Binding an acidic helical surface of a DUF6892 protein with a nanobody

How can a binder grip a few hydrophobic side chains that lie among carboxylates and exposed backbone? Covering nonpolar surface is generally favorable, but polar groups stripped of water need new partners. This site on a DUF6892 domain-containing protein from Gammaproteobacteria poses that problem across its helices and adjoining loops. All structures and binding effects here are computed rather than measured, and may be mistaken.

The target sequence is: MDNNLKLLALGSLYDDDSEIKKQIDAIDEQNLDELVFGENPKYEWFDCIPEIEKQLLAINITDKQFEKITLLSGECCKTHHLIMPNWDGEGDEFAIKSFSGVEIMVNLKELEFLDFTSAKDIERLFELGIEEIDEYCGLSDDHKRVFIDMGVKVS

The starting binder, a 121-residue nanobody (VHH), is: QVQLVESGGGVVQPGRSLRLSCAASGFTGTVYFMGWYRQAPGKQRELVARIGVRTGVTNYADSVKGRFTISRDNSKNTMYLQMNSLKPEDTAVYYCAALEVYEVGDAELHWGQGTQVTVSS

Computed backbone of the complex, before any changes:
Amino acid sequence: MDNNLKLLALGSLYDDDSEIKKQIDAIDEQNLDELVFGENPKYEWFDCIPEIEKQLLAINITDKQFEKITLLSGECCKTHHLIMPNWDGEGDEFAIKSFSGVEIMVNLKELEFLDFTSAKDIERLFELGIEEIDEYCGLSDDHKRVFIDMGVKVS
Amino acid sequence: QVQLVESGGGVVQPGRSLRLSCAASGFTGTVYFMGWYRQAPGKQRELVARIGVRTGVTNYADSVKGRFTISRDNSKNTMYLQMNSLKPEDTAVYYCAALEVYEVGDAELHWGQGTQVTVSS
Repeated sequence: MDNNLKLLALGSLYDDDSEIKKQIDAIDEQNLDELVFGENPKYEWFDCIPEIEKQLLAINITDKQFEKITLLSGECCKTHHLIMPNWDGEGDEFAIKSFSGVEIMVNLKELEFLDFTSAKDIERLFELGIEEIDEYCGLSDDHKRVFIDMGVKVS
Repeated sequence: QVQLVESGGGVVQPGRSLRLSCAASGFTGTVYFMGWYRQAPGKQRELVARIGVRTGVTNYADSVKGRFTISRDNSKNTMYLQMNSLKPEDTAVYYCAALEVYEVGDAELHWGQGTQVTVSS
């Protein structure tokens, strides 16, 4: 699974799964944001904190947990803000590069506030029950037409 | 050459059932989904139901949820639409469709010739 796709999945589960929330909160409790905000910072204001990203990506998501995911959203994503405390929604640090493995999210219905501009395999989404996609996520005109023909709301 | 051949249409009374079939052949790329569309006289063609080929994930138009069931028999390369509790507003030509992808970004939506379903007393 693409790393940025996994971070979005964890972000969705933070709100909907108590075991995932507990594991993410344990990472948050390490106060590694002091590596940006502390007296002797290791990282600059808009840098990612790799020590947080590594721990988040080490979290195992079960098939049953993946089935809970109905939405992937980059808006207020917990994992994004843990990795980059000053994340402002700009830039490509969390852009999805591949949808490989997305099919395990059998109940995925909505995609919003995401960046698909670098993904080479958007067509993997055609096999899912997607009902709505944000029109500004970087879909080509050809891909928009296919989703509209599939009955997906592109808004 | 891709061929999609529908069958099972007909004239039925309201409340009755029909089962549509779509036999598919001739794909050279990857088929990502198959679906049923319908077009009533003077209206635009609309999606009725679709199914992901590998995933089996289904979607339905709101107007048919709970009444229609899409399914697929992979061993026969055949798709079905079970239409229960038919209403006069279900009267339309029903089309089988399949999305074939040859390469990244190179996709084609194939259409059958259609089968008439008429629901009237």

Numbering runs sequentially along each chain and follows no antibody scheme. At the start, CDR1 of the binder rests on target E123, F126, E127 and M150, while CDR2 hydrogen-bonds to the target backbone from E127 to I130. CDR3 reaches target E123, F126, V146 and D149. Each design mutates the best binder so far, the incumbent, and is compared with it.

The binder with Y32->K in CDR1 and R50->E in CDR2 is predicted to underperform the incumbent, and cannot be placed reliably on the target. Binder Y32 lies against target E123, F126 and E127, and R50 hydrogen-bonds to the backbone of target L128, I130 and M150. Glutamate cannot replace arginine as a donor to backbone carbonyls, a plausible cost, although either mutation could be responsible.

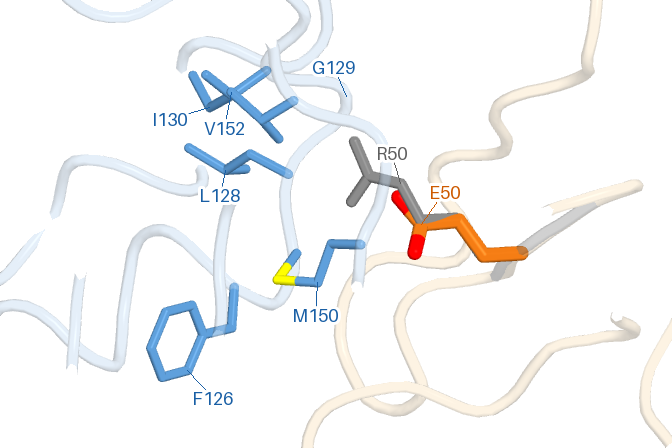
R50->E is laid onto the earlier pose near target L128, I130 and M150, with the old side chain gray, the new one orange and target residues blue. The close-ups each come from a single predicted structure, whose polar contacts are dashed; some don't hold up in repeat predictions, and the text doesn't count them.

Swapped into the incumbent, Y32->N and the CDR3 change G105->K do not appreciably alter predicted binding. Binder N32 gives up the ring's contact with target F126 but hydrogen-bonds to the E123 backbone. Binder K105 loses glycine's backbone hydrogen bond to target E123 and only grazes H143. Gains and losses may cancel, and neither mutation is kept.

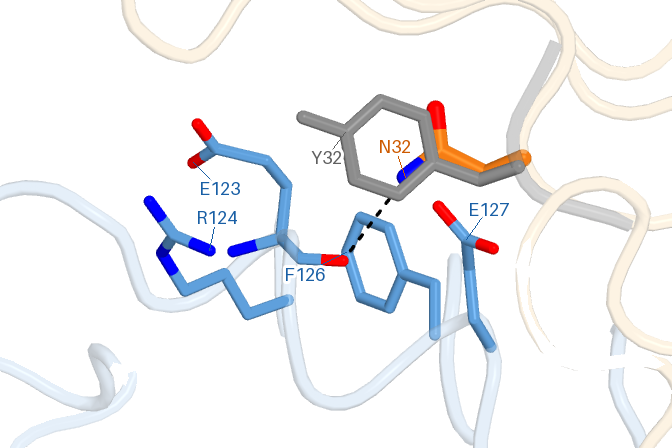
Y32->N is shown with target E123, F126 and E127.

Engineered into the incumbent, V53->I in CDR2 preserves modelled binding. Both side chains merely brush target E127, so the extra carbon probably has little to bury. Nearby binder T55 gains a backbone hydrogen bond to that glutamate without evident benefit, and valine stays.

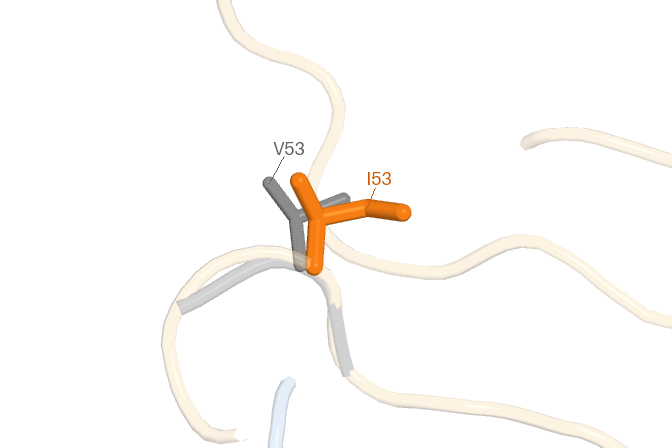
V53->I is shown with no target residue close enough to draw.

The binder with Y32->A and F33->Y in CDR1 is predicted to outbind the incumbent by a wide margin. Binder A32 keeps only light contact with target F126 and E127, while Y33 rests on target M150 as phenylalanine does. These contacts do not explain so large a gain. Removing a bulky ring may let the loop settle better, but the two effects cannot be separated. Both mutations carry forward.

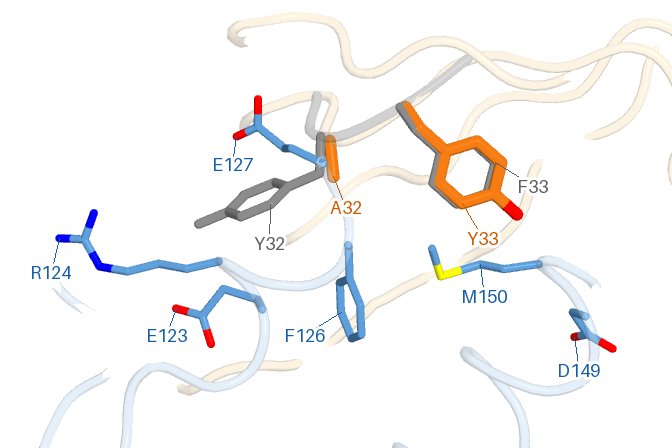
Y32->A and F33->Y are shown with target F126, E127 and M150.

Swapped into this new incumbent, L99->A and V104->P in CDR3 impair predicted binding. Binder L99 covers target F126 and V146, whereas alanine scarcely reaches F126. Binder P104 meets target K120, where valine has no lasting contact, and G105 gains a backbone hydrogen bond to target E123. These additions apparently fail to repay the lost hydrophobic contact, and the pair is dropped.

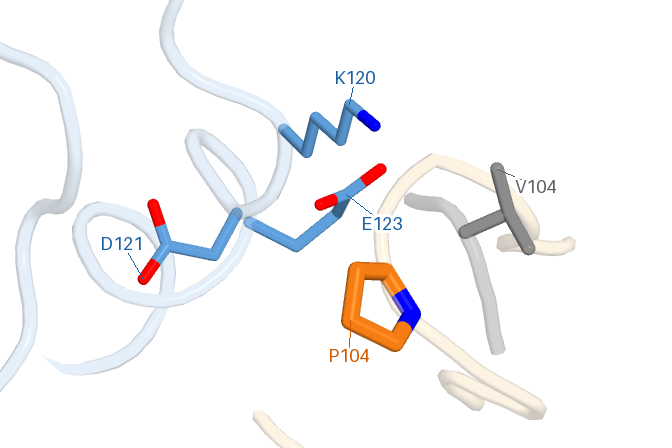
V104->P is shown near target K120, D121 and E123, with the old binder laid onto the new pose.

Engineered into the incumbent alone, L99->A loosens computed binding. The alanine makes no persistent target contact, giving up leucine's hold on target F126 and V146. With the mutation isolated, the likely lesson is that this nonpolar patch needs covering. The incumbent stands.

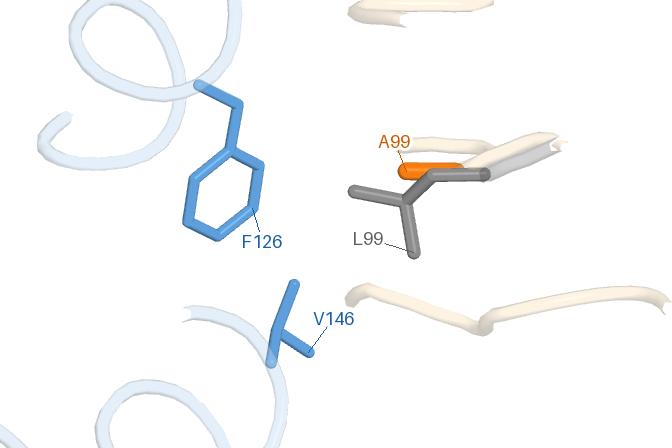
L99->A is shown with target F126 and V146.

The binder with G52->K in CDR2 is predicted to fall far short of the incumbent. Binder G52 sits just within reach of target E127, and the lysine variant has no dependable bound arrangement. A positive charge beside glutamate looks attractive, but there is probably no room for a long side chain, or the loop needs glycine's flexibility. Glycine stays.

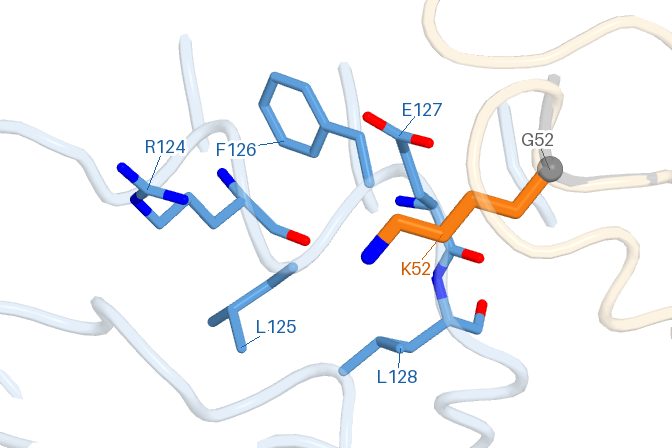
G52->K is laid onto the earlier pose near target F126, E127 and L128.

Swapped into the incumbent together, L99->A and A107->F in CDR3 boost predicted binding. Binder A107 only skims target V146, but F107 spreads across target E123, F126, D142, H143 and V146, while A99 lightly touches F126. Elsewhere, binder L47, R54 and V104 gain contacts with target M150, E103 and K120, respectively. Since L99->A alone is unfavorable, the credit goes to phenylalanine in this setting, where its ring seems to take over and extend leucine's role. This design becomes the incumbent.

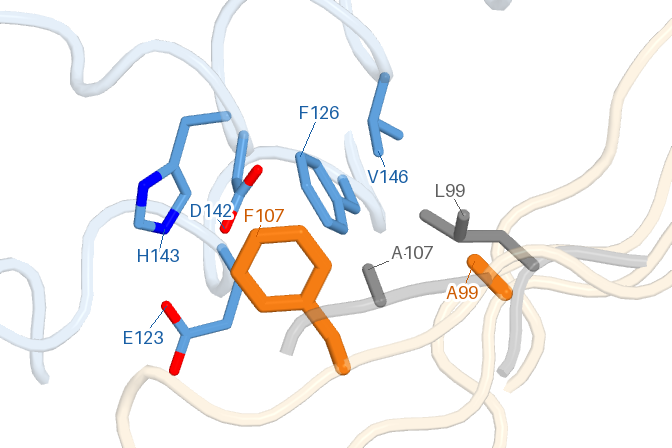
A107->F and L99->A are shown with target E123, F126, H143 and V146.

Engineered into the incumbent, Y102->P and V104->P in CDR3 loosen modelled binding. Binder position 102 has no stable target contact either way, and P104 holds target K120 and D121 more lightly than valine does. Binder G105 gains a backbone hydrogen bond to target K120, but F107 loses target E123 and L109 loses target D149. The prolines may bend the loop at their neighbors' expense, and neither is retained.

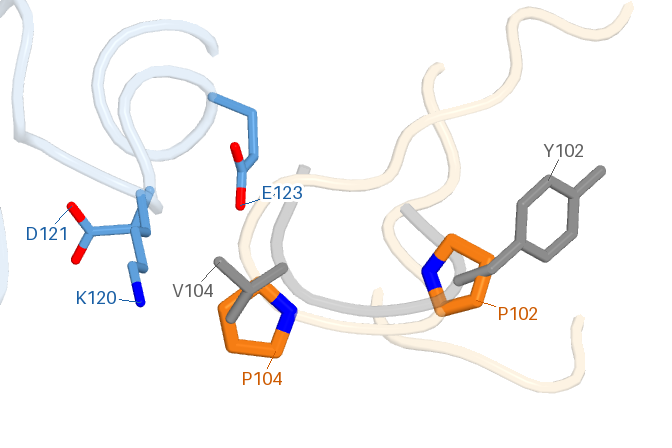
V104->P and Y102->P are shown with target K120, D121 and E123.

The binder with Y33->D in CDR1 is predicted to outbind the incumbent. Aspartate touches target F126 and M150 just as tyrosine does, so its own contacts offer no explanation. Around it, binder framework residue Y37 shifts its contact and hydrogen bond from target D149 to M150, binder L47 leaves M150, and the binder V53 backbone gains a hydrogen bond to target E127. The smaller residue may let the interface reseat. D33 carries forward.

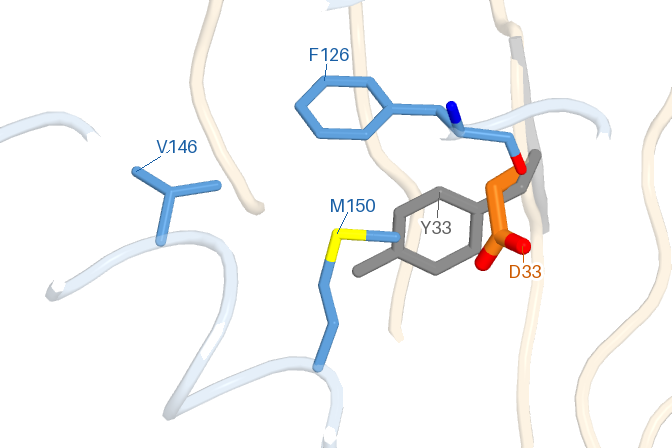
Y33->D is shown with target F126, V146 and M150.

Swapped into the incumbent, L109->E in CDR3 severely impairs predicted binding. Binder L109 lies against target D149 and M150, and the variant yields no trustworthy complex. Glutamate would put one carboxylate beside another and remove a nonpolar partner for methionine, which could explain the loss. Leucine remains.

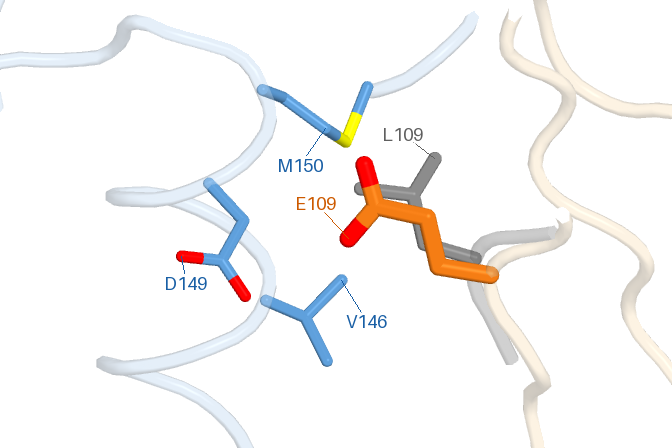
L109->E is laid onto the earlier pose near target V146, D149 and M150.

Engineered into the incumbent, A32->H in CDR1 greatly loosens computed binding. Binder A32 now sits snugly against target F126 and E127, and with histidine the binder's placement becomes uncertain. Crowding is plausible, but the starting design accommodates tyrosine here, so any size limit would have to depend on the interface as it now stands. Alanine is retained.

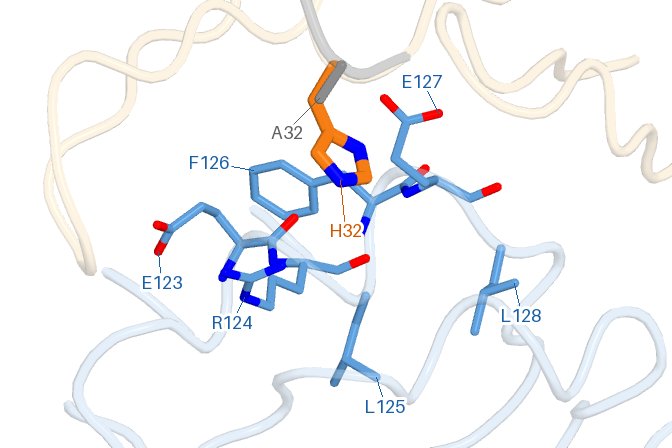
A32->H is laid onto the earlier pose near target E123, F126 and E127.

The binder with A32->N and A99->W is expected to underperform the incumbent. Binder N32 again hydrogen-bonds to the target E123 backbone and loses F126. Binder W99 adds target V146 to alanine's contacts with F126 and M150. Although binder L47 and R50 gain contacts, D33 and L109 lose target M150, and F107 loses target H143. Tryptophan may be displacing its neighbors, though asparagine could share the blame. Both are set aside.

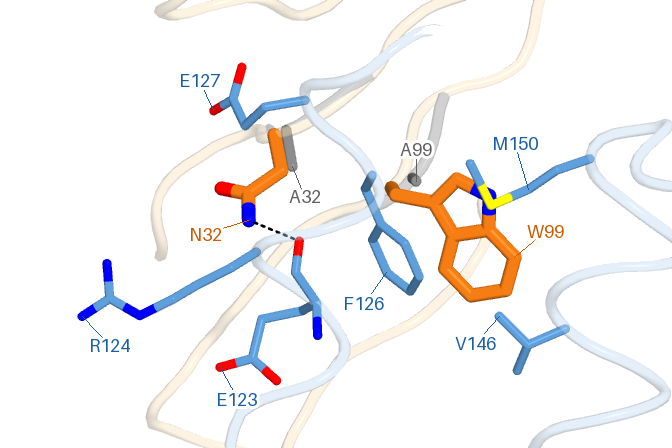
A32->N and A99->W are shown with target E123, F126, V146 and M150.

Swapped into the incumbent, A32->S and V53->T leave predicted binding about the same. Binder S32 keeps target F126 but loses E127, which binder T53 now engages with an added side-chain hydrogen bond. Binder V101 also picks up target F126. The new bond may do little more than replace one to water, and the incumbent is unchanged.

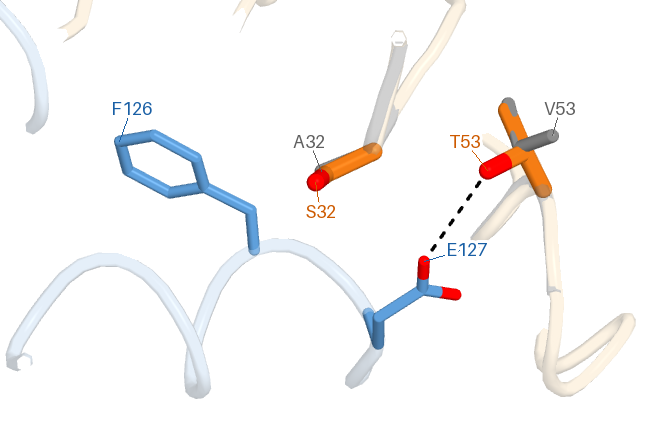
A32->S and V53->T are shown with target F126 and E127.

Engineered into the incumbent, T55->V in CDR2 and L109->P in CDR3 sharply loosen modelled binding. Binder V55 still contacts target E103 and E127 but lacks the hydroxyl that bonds to the E127 backbone. Binder P109 leaves target D149 and M150 for V146. Either loss could matter, and a new hydrogen bond from binder R50 to the target F126 backbone does not compensate. Neither mutation is kept.

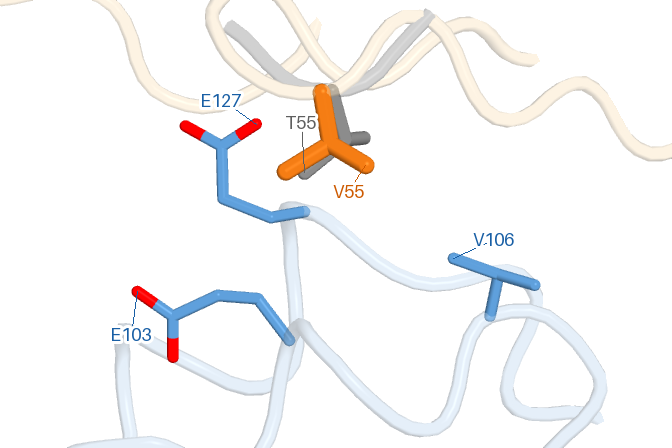
T55->V is shown with target E103, V106 and E127.

The binder with R50->Y in CDR2 is predicted to underperform the incumbent badly. Like arginine, tyrosine hydrogen-bonds to the backbone of target L128 and I130 and lies against G129. However, binder D33 loses target M150, T55 loses target E103, and N59 loses its hydrogen bond to target E131. Arginine's flexibility and positive charge probably suit this acidic surface better than a rigid, neutral ring, and it stays.

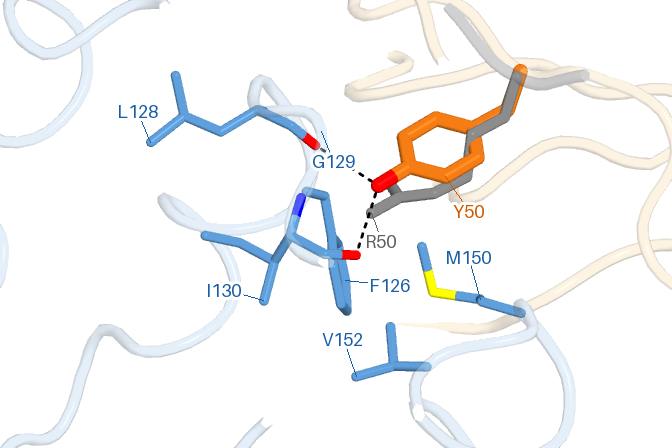
R50->Y is shown with target L128, G129 and I130.

Swapped into the incumbent's CDR3, A99->S and E103->H strongly impair predicted binding. Binder A99 contacts target F126 and M150, while the binder's own E103 only grazes target E123. The variant cannot be positioned with confidence. A hydroxyl may be costly against that nonpolar pair, but neither mutation is tested alone, and both are discarded.

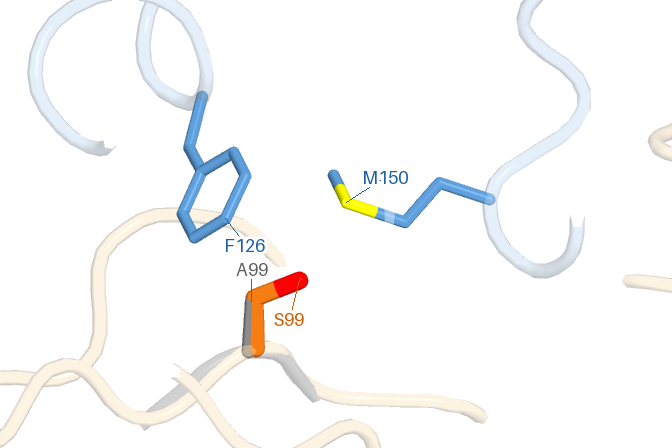
A99->S is laid onto the earlier pose near target F126 and M150.

Engineered into the incumbent, G52->R in CDR2 and G105->F in CDR3 loosen computed binding drastically, leaving no credible bound model. Binder G52 lies at the edge of target F126 and E127, and the G105 backbone hydrogen-bonds to target E123. The result echoes lysine at position 52, so arginine alone might account for it, and phenylalanine's effect is unknown. Both glycines remain.

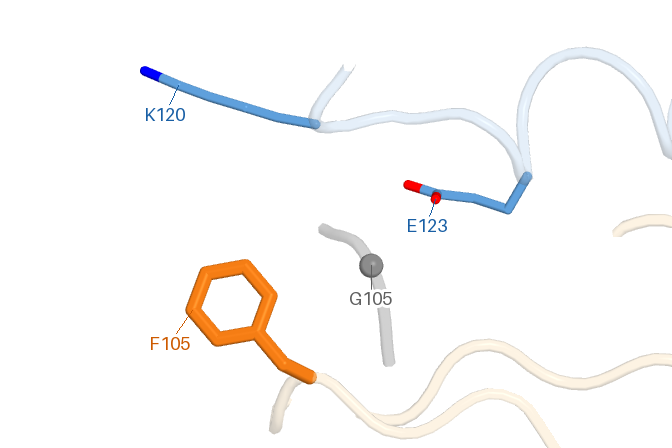
G105->F is laid onto the earlier pose near target K120 and E123.

The best design overall is therefore the incumbent established by Y33->D. It differs from the start by Y32->A, F33->D, L99->A and A107->F, has a confidently modelled interface, and is predicted to bind far better.

Its sequence is: QVQLVESGGGVVQPGRSLRLSCAASGFTGTVADMGWYRQAPGKQRELVARIGVRTGVTNYADSVKGRFTISRDNSKNTMYLQMNSLKPEDTAVYYCAAAEVYEVGDFELHWGQGTQVTVSS

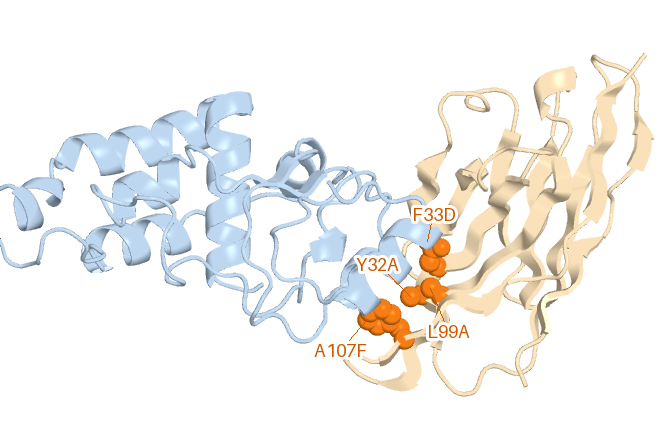
The whole final complex shows the target in pale blue and the binder in pale orange, with side chains that differ from the start as orange spheres.

For this target, the predictions favor a binder that covers target F126, V146 and M150 with nonpolar side chains without crowding them. The preferred arrangement is phenylalanine at binder position 107, alanine at 99 and leucine at 109. Without that ring, leucine serves better than alanine at 99. In the final setting, binder position 32 suits a small residue, alanine or serine, and position 33 does better with aspartate than with tyrosine.

Along the target's polar stretch from E127 to E131, the favored design supplies hydrogen bonds from binder R50, T55 and N59, with the clearest evidence for arginine, and keeps glycine at 52. Binder position 53 tolerates conservative changes. The predictions argue against long side chains at binder position 52, histidine at 32, tyrosine at 50 and a carboxylate at 109 beside target D149. Prolines in CDR3 also appear only in designs predicted to bind worse, though always alongside another mutation.